Scientist: The target is PqqD, the peptide chaperone of pyrroloquinoline quinone biosynthesis, from Gammaproteobacteria: MHKPNIDIDEFKINPQYRLQFEEAQSCYVLLFPEGLIKLSDSAAAILERCQQATTLGKLVEELKIAFPGVDGLEDDVRAFLVDALQEDWVLSAHSENV

The starting binder is a nanobody, numbered sequentially rather than by an antibody scheme: QVQLQESGGGLVQPGSSLRLSCAASGFDLGGDDMAWVRQAPGKGPEWVSSIGKGGDQTWYATSVKGRFSISRDNPSKTLYLQMNSLRPEDSAVYYCARIRSSRYAEILNYRGQGTQVTVSS

The two are predicted to dock like this:
Amino acid sequence: MHKPNIDIDEFKINPQYRLQFEEAQSCYVLLFPEGLIKLSDSAAAILERCQQATTLGKLVEELKIAFPGVDGLEDDVRAFLVDALQEDWVLSAHSENV
Amino acid sequence: QVQLQESGGGLVQPGSSLRLSCAASGFDLGGDDMAWVRQAPGKGPEWVSSIGKGGDQTWYATSVKGRFSISRDNPSKTLYLQMNSLRPEDSAVYYCARIRSSRYAEILNYRGQGTQVTVSS
């Protein structure tokens, strides 16, 4: 049984959702058959970088470049990934080549 | 089992008004924030308006603000959308939705058949 390990696993948006920018509303959404999810700006920034498999370290590195000067960014991303895994917005897999 | 049933749509001319209703069953409407979402053919779903549990807080998409008014009657488990000054671009199937909020998102669930609004001269 694989338990998520936020520090070493790879993460990707669950394929049952489609991340989409809604130009009329200037926001990102996750689309699924029975609804939609309106994302906060911070959630959208993280999920945008999860369209391909990625890691916590890579996410934080990319977000620090995009949003310089944000304190506690790694802790914020970790907290988001915990919640996103619980909501099934993202899936995790253990990287065999770590 | 949660059910939402939308009604009140129709074919109208530009500038007309319509009032949509959404009857809820299988849950306490007064316990949820609620929304209207619309979907035109070939387009993704678009959030239209939301209303808080108590009915005191309302929100509107820029495209409808000043023309549409959301309301609710919790004892009758009914959500309303008053649509004034209708335009052809308001043509869509309209769905009511339950909102669950988290610190990262608002999750809008809709399961009804929707009600068709067609605005054409």

How does it sit?

Colleague: Its CDR3 runs along a target strand, making backbone hydrogen bonds with PqqD's Glu34, Leu36, Lys38 and Ser40. Binder Tyr104, Ala105 and Ile107 gather around target Trp89, while binder Arg100 and Arg103 form salt bridges with target Glu87 and Asp83, respectively. The framework also touches PqqD. All structures and outcomes here are computed, not measured, and may be mistaken.

Scientist: With that as the template, what do the binder changes A105V and Y110H do?

Colleague: The mutant ranks worse. Binder Ala105 nestles against target Leu39 and Trp89, where valine may be cramped, but no reliable complex emerges to check this.

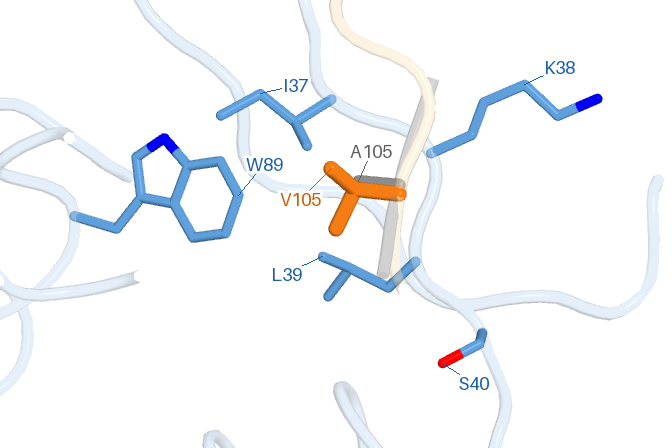
A105V, with the old side chain gray, the new one orange, and target residues including Leu39 and Trp89 blue. These views use one predicted model apiece and draw its polar contacts as dashes; the description keeps to bonds found in a majority of the models.

Scientist: And Y104W with L108F?

Colleague: Predicted affinity is higher, and this becomes the template. Binder Trp104 keeps tyrosine's packing, adds target Ala79, and hydrogen-bonds to target Asp83 instead of the Phe80 backbone. Binder Phe108, like leucine, lies against target Leu36. The rings may bury more surface, though either change could be responsible.

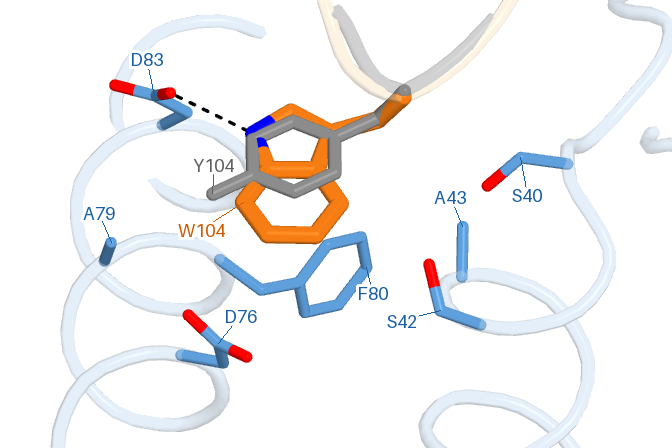
Y104W among target Ala43, Ala79, Phe80 and Asp83.

Scientist: What about R100N, E106D and F108W?

Colleague: That ranks far worse and cannot be placed with confidence. Asparagine lacks the charge to pair with target Glu87, and the other changes might disturb the backbone pairing at target Lys38 and Leu36.

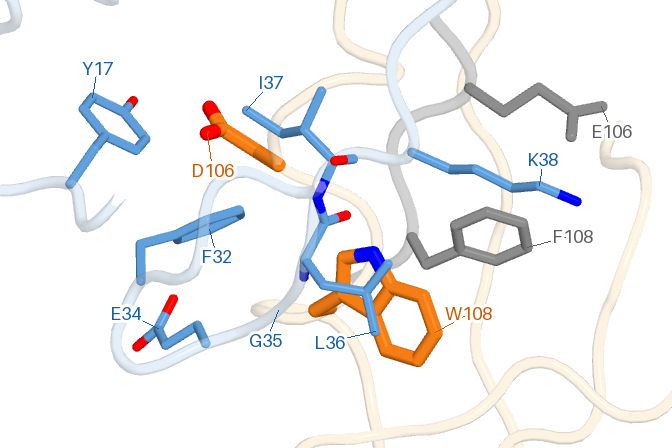
F108W and E106D laid onto the earlier pose, near target Leu36 and Lys38.

Scientist: D28T and E106T?

Colleague: The ranking is about level, so the template stays. Binder position 28 has no lasting contact, and Thr106 keeps the backbone bond to target Lys38, which evidently needs no glutamate. Binder Trp47 loses its hydrogen bond to target Gln25, while binder Arg111 gains packing against target Glu34.

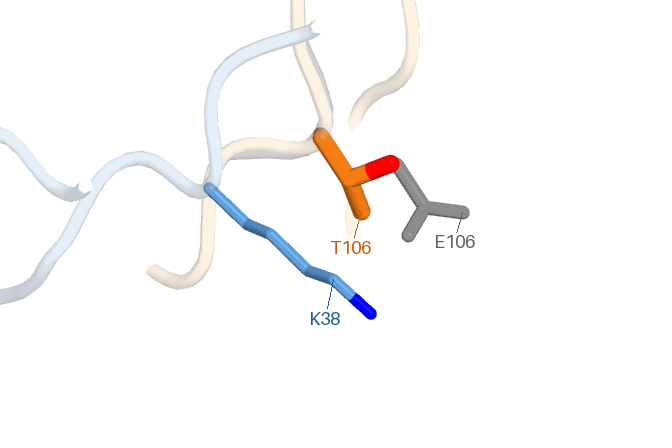
E106T beside target Lys38.

Scientist: How about R103Y with F108N?

Colleague: It is a far poorer predicted binder, with no dependable placement. In this template binder Arg103 pairs with target Asp76. Tyrosine removes that charge, while asparagine offers target Leu36 little nonpolar surface, so both may cost something.

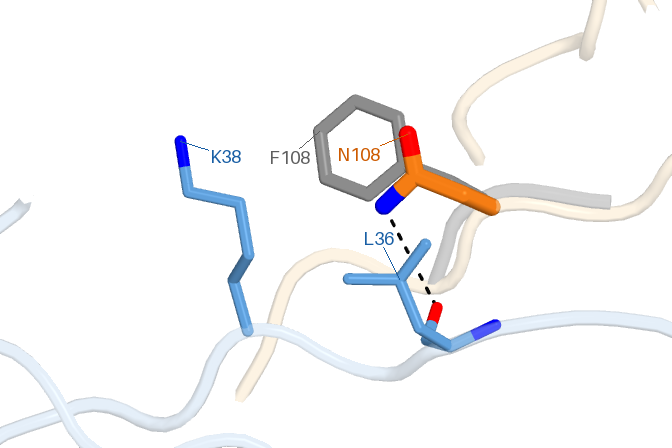
F108N near target Leu36 and Lys38.

Scientist: A105M and F108E?

Colleague: They are predicted to destabilize the complex greatly. The geometry is uncertain, but methionine may crowd target Leu39 and Trp89, and glutamate would put a charge against the target's hydrophobic Leu36.

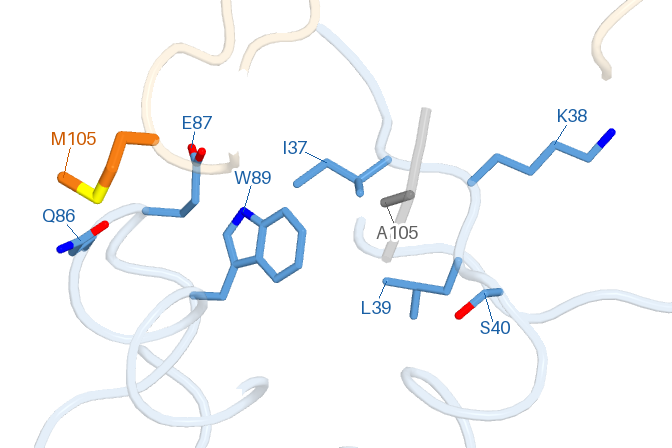
A105M superimposed on the earlier pose, near target Leu39 and Trp89.

Scientist: What happens with W104Y, I107L and F108Y?

Colleague: Predicted affinity is lower. Binder Tyr104 loses target Ala43, Ala79 and the Asp83 hydrogen bond. Binder Leu107 keeps target Ile37 but trades Trp89 for Phe32. Binder Tyr108 adds packing against target Lys38, apparently too little to compensate.

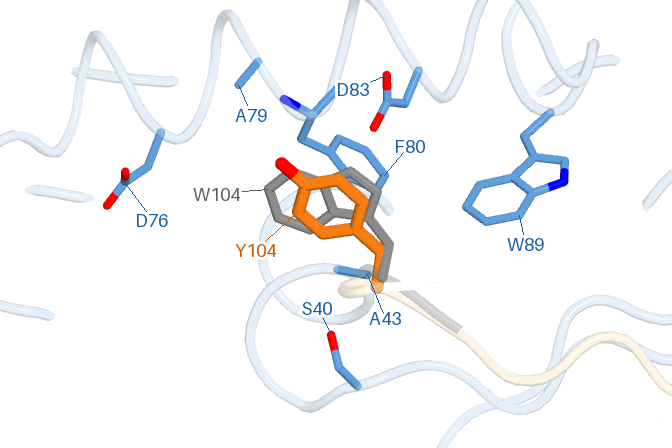
W104Y among target Ala43, Ala79, Asp83 and Trp89.

Scientist: K53N, S102T and N109T?

Colleague: This mutant ranks better and becomes the template. Binder Asn53 has no lasting contact, Thr102 only grazes target Glu87 and Trp89, and binder Thr109 brushes target Glu34. The hydrogen bond from binder Trp47 to target Gln25 disappears. These contacts do not explain the gain.

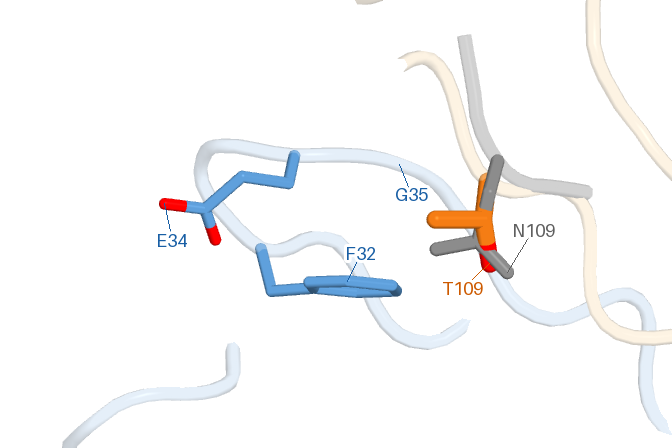
N109T near target Phe32, Glu34 and Gly35.

Scientist: What do R100E and R103K do?

Colleague: They make a poorer predicted binder. Binder Glu100 faces target Glu87, replacing a salt bridge with likely repulsion. Binder Lys103 stays positive but no longer holds target Asp76, perhaps because lysine is shorter than arginine.

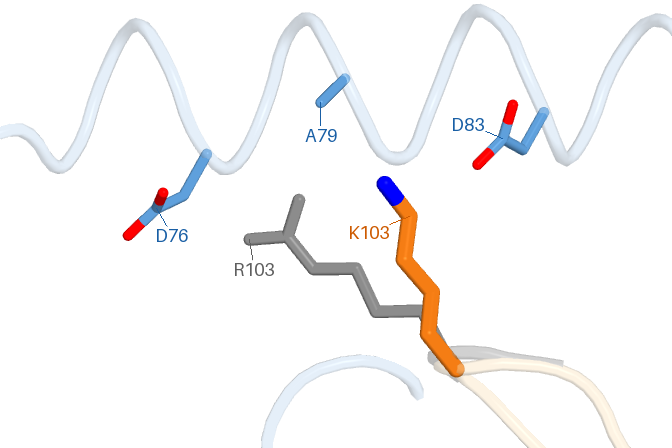
R103K near target Asp76, Ala79 and Asp83.

Scientist: And R100N with I107L?

Colleague: The pair ranks worse. The bridge to target Glu87 goes, and binder Leu107 again leaves target Trp89 for Phe32. Binder Glu46 and Trp47 gain contacts with target Gln25, which seem not to cover the losses.

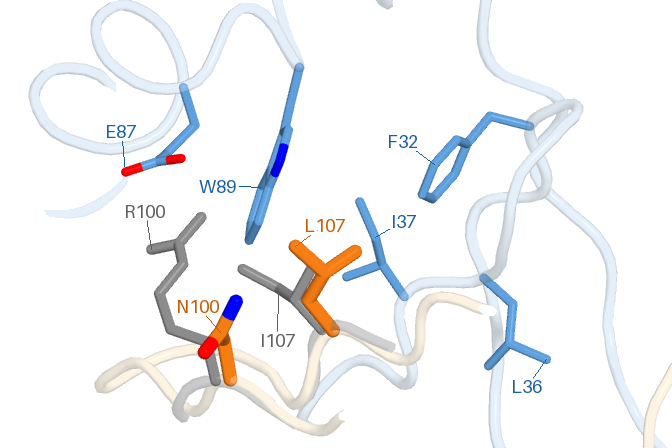
I107L and R100N with target Phe32, Ile37, Glu87 and Trp89.

Scientist: Q57R and E106T?

Colleague: Predicted affinity is essentially unchanged, and neither is kept. Binder position 57 makes no persistent contact either way, and Thr106 again preserves the backbone bond to target Lys38.

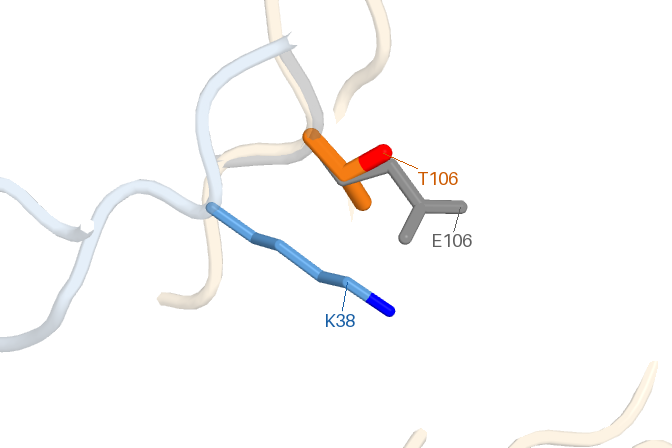
E106T next to target Lys38.

Scientist: How does R100Q with W104Y fare?

Colleague: It is predicted to destabilize the complex. Neutral glutamine loses target Glu87. Tyrosine gives up target Ala79 and bonds to the Phe80 backbone rather than Asp83. Either loss could matter, and restoring the bond from binder Trp47 to target Gln25 does not rescue the mutant.

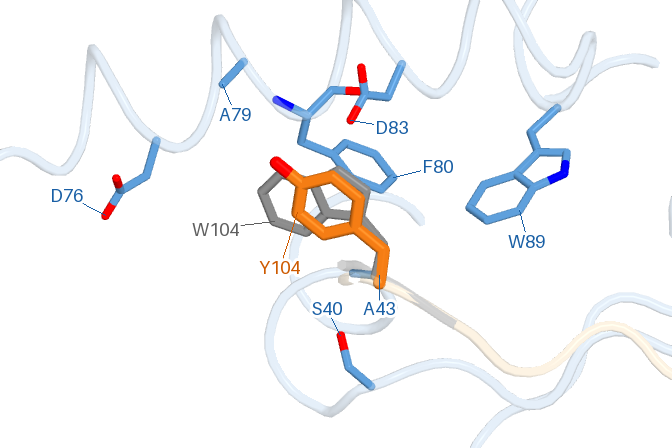
W104Y with target Ala79, Phe80 and Asp83.

Scientist: A105L and F108D?

Colleague: Predicted affinity is far lower, and the binding arrangement is unresolved. Leucine may be too bulky for alanine's place beside target Trp89, while aspartate is an unlikely partner for target Leu36.

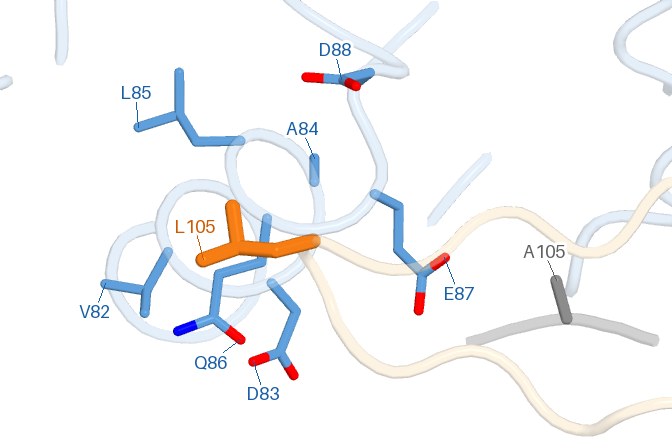
A105L placed on the earlier pose, with target Asp83, Gln86 and Glu87.

Scientist: What about R100W and Y110G?

Colleague: That ranks far worse. Binder Trp100 finds no regular partner to replace target Glu87. Binder Gly110 keeps the backbone bond to target Glu34 but loses the ring's packing against Glu34 and Gly35. Glycine may also loosen the loop.

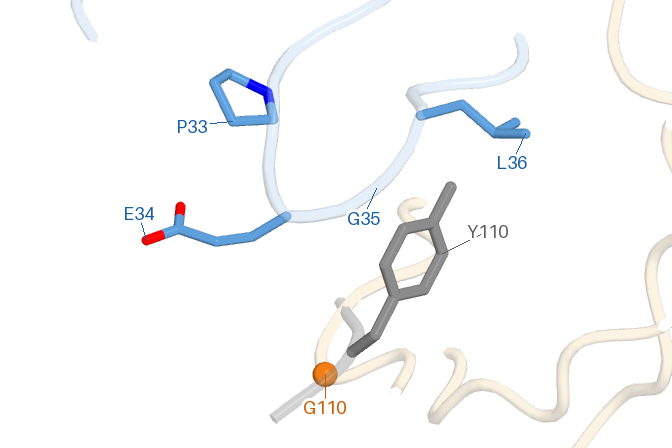
Y110G beside target Glu34 and Gly35.

Scientist: D28T, G31D and S101Y?

Colleague: The mutant ranks about the same, so the template stands. None of these binder positions engages PqqD consistently, before or after.

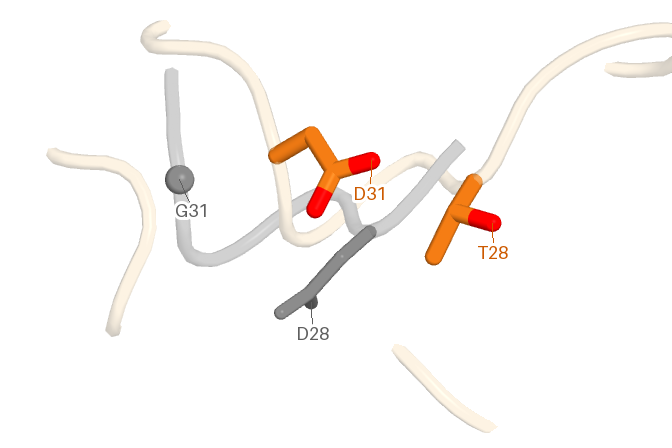
D28T and G31D, with no target residue close enough to draw.

Scientist: And R103Y with I107L?

Colleague: It is a poorer predicted binder. The salt bridge to target Asp76 is lost, and binder Leu107 touches target Ile37 but misses Trp89. Isoleucine branches closer to the backbone, which may suit this spot better.

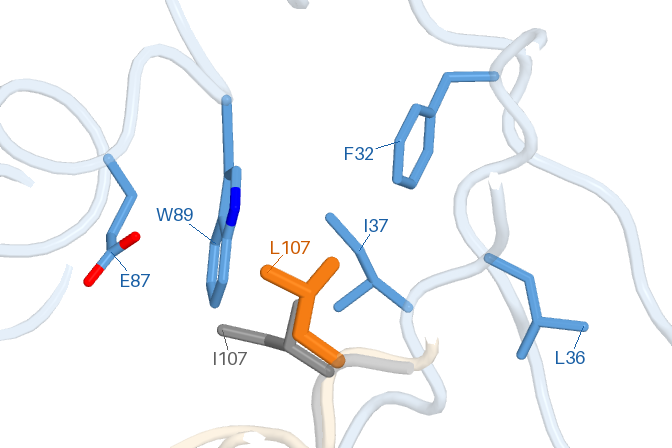
I107L near target Phe32, Ile37 and Trp89.

Scientist: R100H and R103H?

Colleague: Predicted affinity is lower. The bridges to target Glu87 and Asp76 both vanish, although binder Trp47 regains its bond to target Gln25. Histidine is shorter than arginine and mostly neutral, so it probably serves these acids poorly.

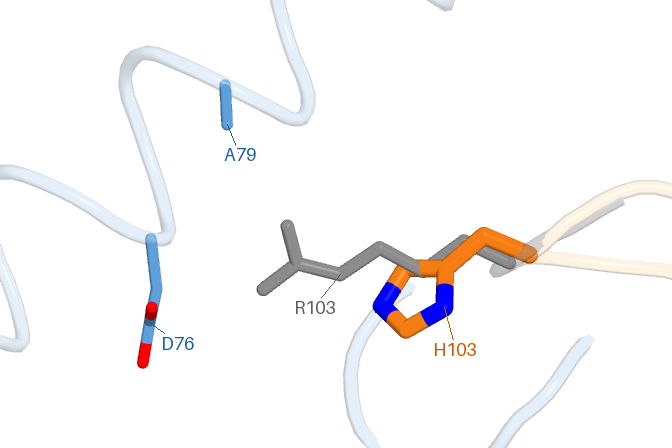
R103H near target Asp76 and Ala79.

Scientist: What do D32W and E106I do?

Colleague: They are predicted to stabilize the complex, and both enter the template. Binder Trp32 makes no lasting contact, Ile106 keeps the backbone bond to target Lys38, and binder Tyr110 gains packing against target Leu36. Isoleucine may favor the extended backbone, but similarly branched threonine brings no gain in its mutants, so the cause stays open.

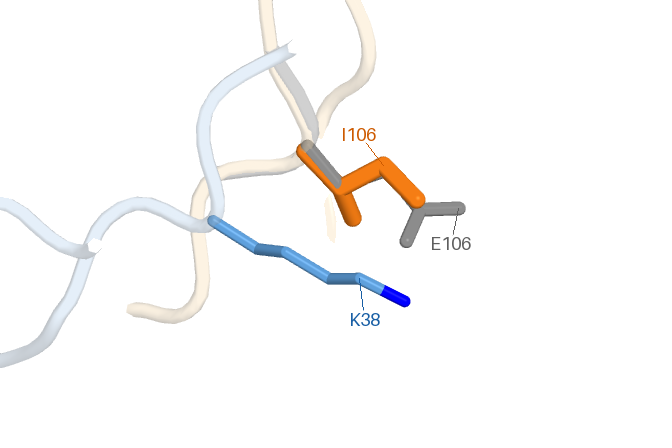
E106I beside target Lys38.

Scientist: I99V and S101Y?

Colleague: This ranks better and becomes the template. Neither binder position contacts PqqD steadily, and binder Tyr110 loses its packing against target Leu36, so the contacts offer no explanation.

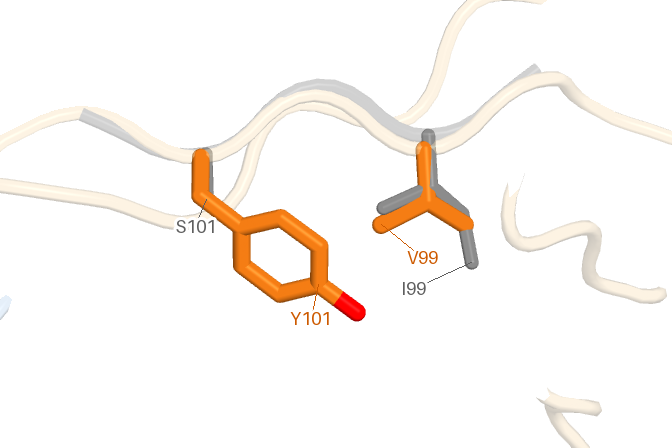
I99V and S101Y, with no target residue near enough to show.

Scientist: Which design is best overall?

Colleague: That one, a far better predicted binder than the start, with a confidently modelled interface. It carries D32W, K53N, I99V, S101Y, S102T, Y104W, E106I, L108F and N109T: QVQLQESGGGLVQPGSSLRLSCAASGFDLGGWDMAWVRQAPGKGPEWVSSIGNGGDQTWYATSVKGRFSISRDNPSKTLYLQMNSLRPEDSAVYYCARVRYTRWAIIFTYRGQGTQVTVSS

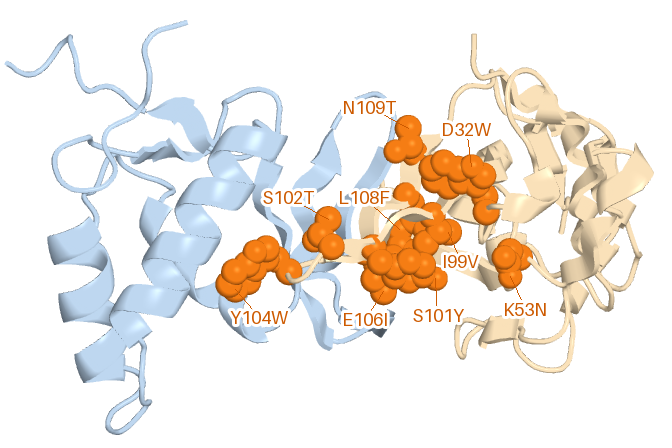
The final complex, with the target pale blue, the binder pale orange, and side chains that differ from the start as orange spheres.

Scientist: So what does this target want from a binder?

Colleague: The predictions favor a CDR3 whose backbone pairs with target Glu34, Leu36, Lys38 and Ser40, supported by framework Val37, Pro45 and Trp47. Around target Trp89, they favor tryptophan at binder position 104, small alanine at 105 and isoleucine at 107. Binder Phe108 covers target Leu36, binder Tyr110 rests on target Glu34 and Gly35, and arginines at binder 100 and 103 meet target Glu87 and Asp76. Binder 106 works through its backbone and accepts several side chains.

Because the changes come in groups, individual preferences remain inferences. Still, the predictions argue against replacing either binder arginine, enlarging 105, using leucine at 107, stripping the ring from 110, or putting an acidic or small polar residue at 108.